The target is thioredoxin from Neorickettsia.

Target sequence: MDLITELKPTDRIALEDDQLSIVEFYLPTCKACNNFASTYEELAQENQEVKFYKMNVTSSKGESPSQTWKVRAVPTVAVFAGSVSPDNELARILGNKPKETIQRLLEEYKPS

Starting nanobody, numbered sequentially rather than by an antibody scheme: EVQLVESGGGLVQAGGSLRLSCVASGIDLIDSSIAWYRQPPGNERDWVATIYQTKTRYADSVKGRFTVSRDNAKNTLYLQMNSLEPEDTATYYCWDYQEEIWGQGTLVTVSS

All structures here are computer models, and every effect on binding is predicted from their interfaces rather than measured.

With Y52H, the first step, the binder is predicted to hold the target far less tightly. Y52, in the binder's CDR2, lies against target residues E89, L90, A91 and R92, where a loop runs into a strand, and hydrogen bonds to E89 and R92. Histidine offers a smaller, more polar ring, and with it the model cannot place the binder reliably. That leaves no new contacts to inspect, but a reasonable inference is that this stretch suits a broad, mostly nonpolar face. The starting sequence remains the working design.

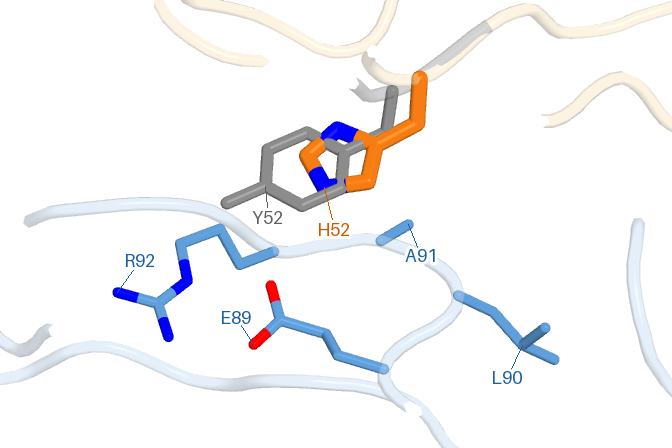
Y52H beside target E89, L90, A91 and R92, with the old side chain in gray, the new one in orange and the target's residues in blue. Throughout, dashed lines are the polar contacts of just the one model drawn; the text follows the consensus of the predictions, so the two can differ.

The Y97W variant is expected to bind much more weakly than the working design. The binder's Y97, in CDR3, sits between I93 on the target's strand and T101, R104, L105 and E108 on its helix, with hydrogen bonds to the L105 backbone and to E108. Tryptophan gives no trustworthy complex. It is still aromatic, but it is bulkier and has no hydroxyl, so it probably cannot reproduce tyrosine's combination of fit and hydrogen bonding. Y97 stays.

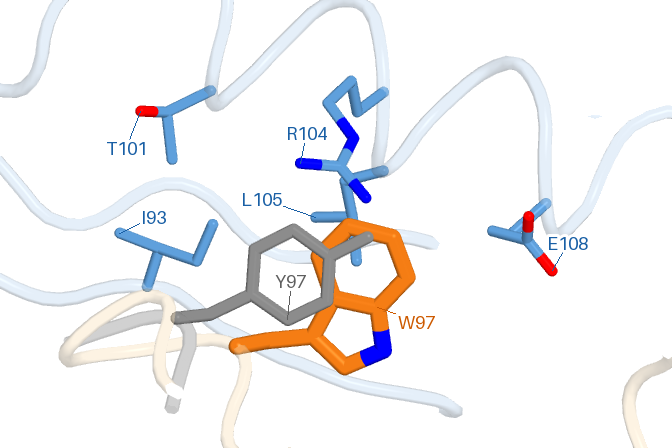
Y97W among target I93, T101, R104, L105 and E108.

Q98E leaves predicted binding about unchanged. Q98, next along the binder's CDR3, rests on target L94 and hydrogen bonds to that residue's backbone, while its own backbone bonds to target K97. Glutamate keeps the packing and the link to K97 but loses the bond to L94, as one might expect when an amide that can donate hydrogen bonds becomes a carboxylate that cannot. That bond seems to matter little, or its loss is offset. With nothing gained, the working design keeps glutamine.

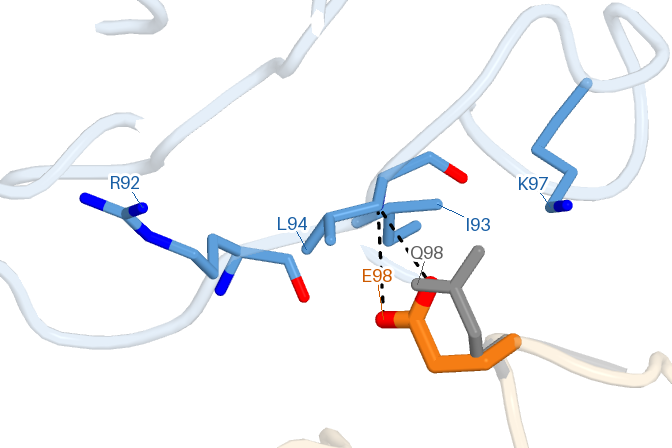
Q98E alongside target R92, I93, L94 and K97.

Benchmarked against the working design, E100W ranks far lower for predicted binding. The binder's E100, also in CDR3, lies against target P98 and T101, where a loop enters the helix, and hydrogen bonds to T101. No dependable binding arrangement emerges with tryptophan. A flexible carboxylate is a good partner for a threonine hydroxyl, and a rigid indole presumably cannot stand in for it. The mutation is dropped.

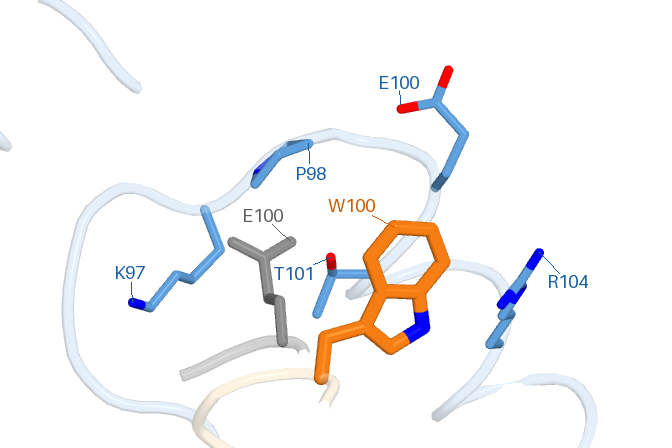
Binder mutation E100W near the target's K97, P98, E100, T101 and R104.

Computed binding after R57Y is much weaker. R57 reaches from the binder's CDR2 to the end of the target's helix, touching E108 and Y109 and hydrogen bonding to the backbone of E108 and K110. The last turn of a helix exposes carbonyl oxygens, which suit a long, positively charged donor. Tyrosine has neither the charge nor the flexibility, which may be why the model finds no convincing way to dock this variant. Arginine is retained.

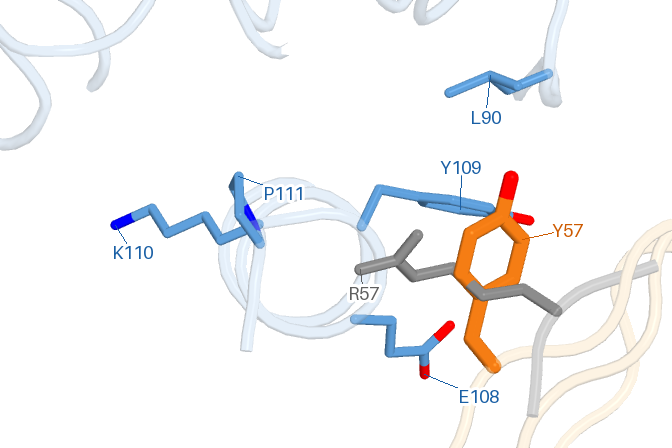
R57Y with target L90, E108, Y109, K110 and P111.

Here I34L raises predicted binding. Position 34 is in the binder's CDR1, and neither isoleucine nor leucine makes a stable contact with the target. The one change noted elsewhere is that binder Y52 stops packing against target E89, so the contacts do not explain the gain. This side chain usually points into a nanobody's core, and moving its branch point might subtly reposition the neighboring loops, but that is conjecture. I34L is carried into the working design.

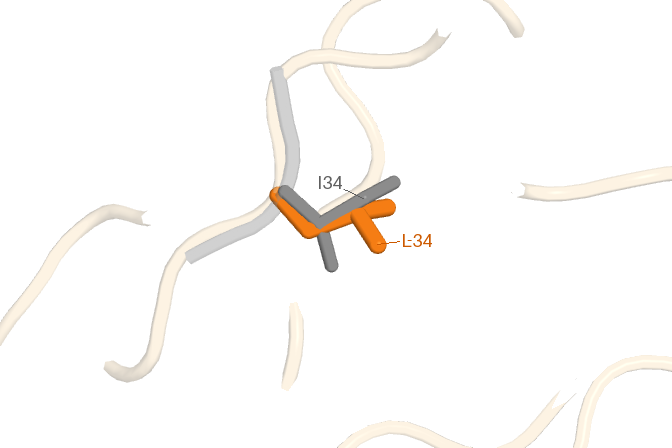
I34L, with no target residue close enough to be drawn.

With R57F, the modelled binder grips the target far less tightly. In the updated working design, binder R57 hydrogen bonds to the backbone of target E108, Y109 and K110 and leans on Y109. Phenylalanine could in principle stack on that tyrosine, but its side chain cannot make any of the hydrogen bonds, and the binder's placement becomes uncertain. Taken with R57Y, this suggests that an aromatic ring is a poor substitute for a flexible cation here. R57 stays.

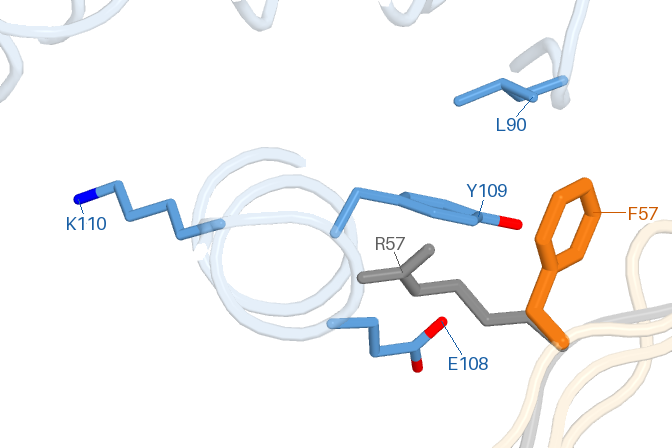
R57F next to target L90, E108, Y109 and K110.

The Y97D variant should, by prediction, bind much more weakly than the working design. Binder Y97, which now also bonds to the backbone of target R104, gives way to a short acid that loses the ring's contacts and puts a negative charge close to target E108. The changes spread: binder S33 loses its bond to the R92 backbone, and binder Y37 lets go of R104 and E108. Binder D31 picks up target L94 and binder Y52 regains E89, but these evidently do not compensate. Lost packing and charge repulsion probably both contribute, and the mutation is discarded.

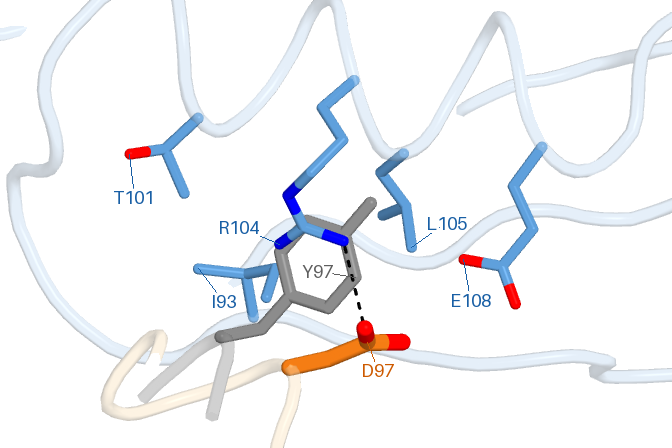
Y97D amid target I93, T101, R104, L105 and E108.

Y52F leaves computed binding essentially where it was. In the working design, binder Y52 covers target L90, A91 and R92 and hydrogen bonds to R92. Phenylalanine gives up that bond, keeps the packing and also touches E89. The hydroxyl therefore looks dispensable, and the contrast with histidine points to the six-membered, nonpolar ring as the useful part. Since there is no improvement, tyrosine is kept.

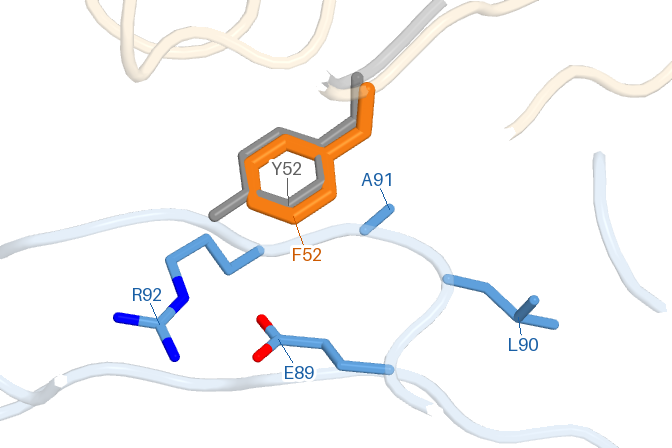
Y52F against target E89, L90, A91 and R92.

Set against the working design, E100Y comes out far lower in predicted binding. Binder E100 still packs against target P98 and T101 and hydrogen bonds to T101, whereas the tyrosine variant yields no credible complex. Tyrosine can hydrogen bond, but its hydroxyl is uncharged and sits at the far end of a stiff ring. As with tryptophan, the likely problem is the exchange of a flexible acid for aromatic bulk. Glutamate remains.

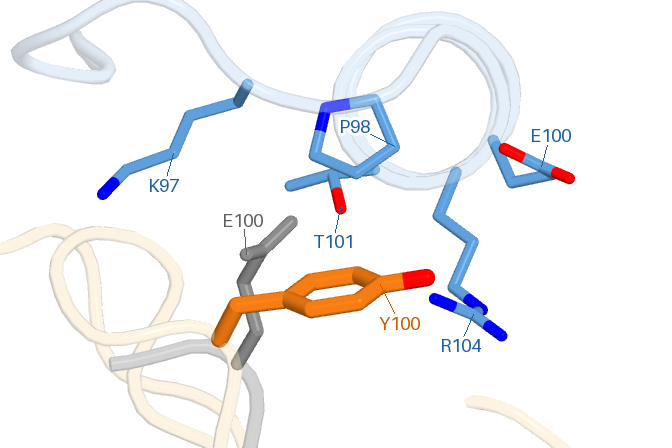
Binder mutation E100Y beside the target's K97, P98, E100, T101 and R104.

Predicted binding after R57K is stronger. Like arginine, lysine at this binder position packs against target Y109 and hydrogen bonds to the backbone of E108 and Y109, although it no longer bonds to K110. Elsewhere, the binder's framework residue W102 comes to rest on target R104. Lysine preserves the positive charge and flexibility that both aromatic replacements lacked, and its smaller tip may let the binder settle better against the helix. R57K joins I34L in the working design.

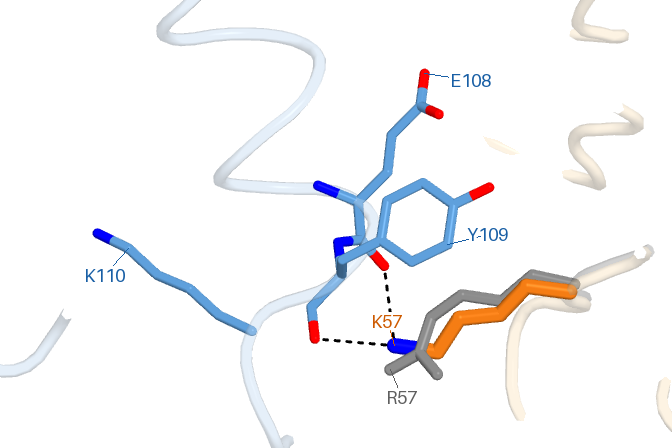
R57K with target E108, Y109 and K110.

Here E100H sharply lowers predicted binding. The binder's glutamate was making its usual contacts with target P98 and T101, and with histidine the model has no firm answer for how the proteins meet. Histidine is smaller than tryptophan or tyrosine and can accept a hydrogen bond, so sheer bulk is unlikely to be the whole explanation. What all three replacements lack is the negative charge and flexibility of glutamate. The working design is unchanged.

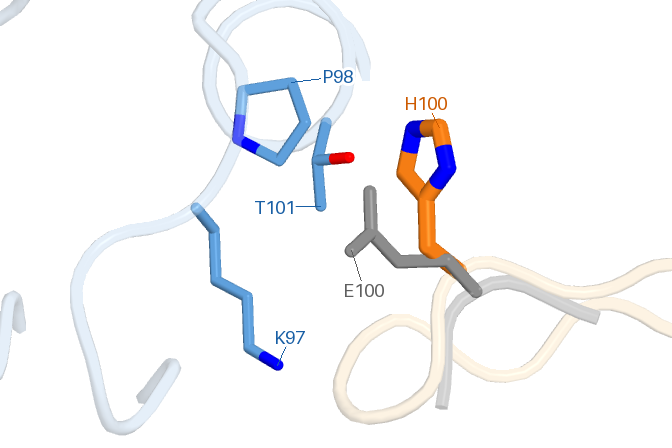
Binder mutation E100H near target K97, P98 and T101.

With Y97S, the binder is expected to bind far less tightly. Where tyrosine spans the gap between the target's strand and helix, serine only grazes I93 and T101 and makes none of the hydrogen bonds to R104, L105 or E108. Binder S33 again loses the R92 backbone, while binder Y52 gains a bond to target E89. Serine brings no charge, so repulsion is not needed for a large loss at this position. A hydroxyl seems useful only with a ring to carry it far enough and fill the space. Y97 is retained.

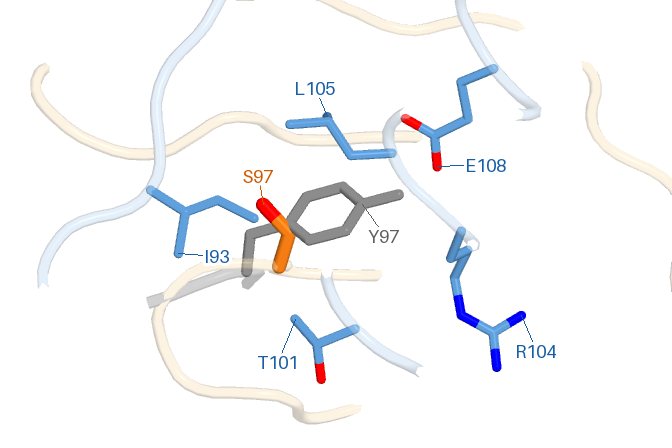
Y97S among target I93, T101, R104, L105 and E108.

The S33T variant is predicted to bind more strongly than the working design. Binder S33, in CDR1, hydrogen bonds to the backbone of R92 on the target's strand, and threonine makes the same bond. The contacts at this position thus offer no direct explanation. Threonine's extra methyl group restricts the side chain and favors an extended backbone, so it may hold the hydroxyl more steadily in place. S33T is carried forward with I34L and R57K.

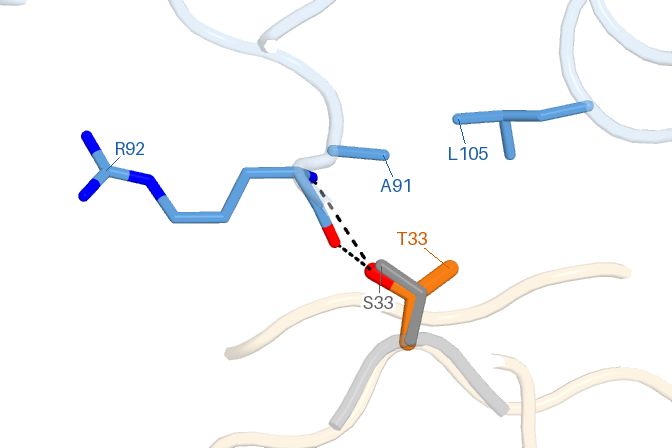
S33T beside target A91, R92 and L105.

E100H, tried again on this new background, greatly weakens computed binding. In the working design, binder E100 now forms a salt bridge with target K97 in addition to its contacts with P98 and T101. This time the histidine variant can be examined: it still touches P98 and hydrogen bonds to T101, but the salt bridge and the packing on T101 are gone. Binder W95 loses its contact with target R104 and binder Y97 its bond to that residue's backbone, while binder W47 gains a bond to E108. The T101 hydrogen bond is apparently not enough, which supports a role for the negative charge. Glutamate stays.

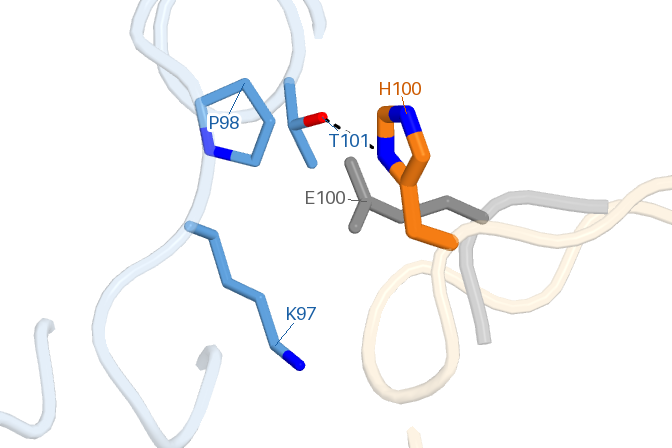
Binder mutation E100H on the S33T background, with target K97, P98 and T101.

Compared with the working design, Y97L ranks far lower for predicted binding. Leucine might seem a natural partner for target I93 and L105, but it is shorter than tyrosine, is not flat, and has no side-chain group to bond with E108 or the helix backbone. The model cannot dock it with any certainty. With tryptophan, aspartate and serine faring as badly, the inference is that this binder position needs tyrosine's shape and polar tip together. The mutation is not kept.

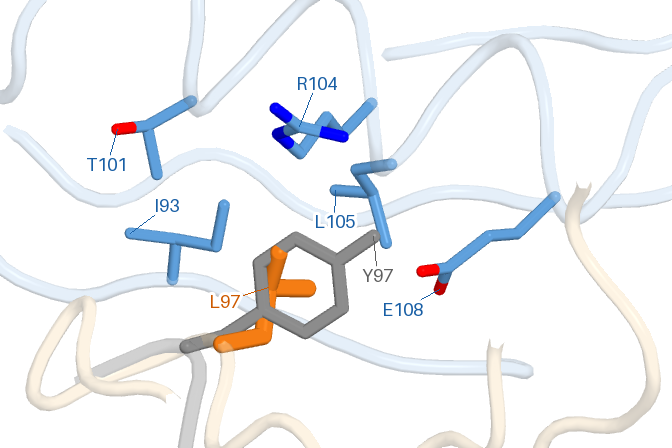
Y97L surrounded by target I93, T101, R104, L105 and E108.

The best design of the run is S33T/I34L/R57K. It is predicted to bind far better than the starting nanobody, and its interface is modelled with confidence.

Final sequence: EVQLVESGGGLVQAGGSLRLSCVASGIDLIDSTLAWYRQPPGNERDWVATIYQTKTKYADSVKGRFTVSRDNAKNTLYLQMNSLEPEDTATYYCWDYQEEIWGQGTLVTVSS

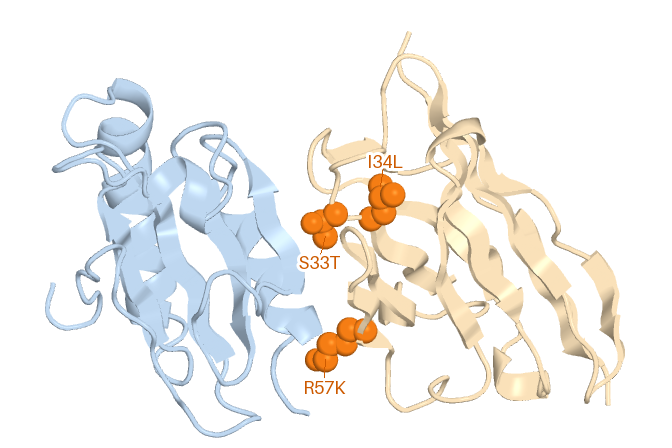
The whole final complex, with the target in pale blue, the binder in pale orange and the side chains that differ from the start as orange spheres.

On this target, the predictions favor a binder that engages both the strand from L90 to L94 and the helix from T101 to Y109. Binder position 97 bridges the two and wants tyrosine. Position 100 wants glutamate, facing target K97 and T101. Position 57 wants a flexible cation for the backbone at the helix end, with lysine preferred to arginine. Position 52 wants a six-membered aromatic ring, with or without a hydroxyl. Threonine is favored at 33 to meet the R92 backbone, leucine is favored at 34 behind the interface, and 98 accepts glutamine or glutamate.

Other binder residues support the modelled interface but were never varied: D31 pairs with target R72, K55 meets E89 and L90, Y37, W47 and T50 gather around E108, and W95 and W102 lie against R104. The predictions argue against aromatic rings at binder positions 57 and 100, histidine at 52, and a larger, smaller or acidic side chain at 97. Every predicted gain here comes from a conservative mutation that keeps a side chain's chemistry and adjusts its shape.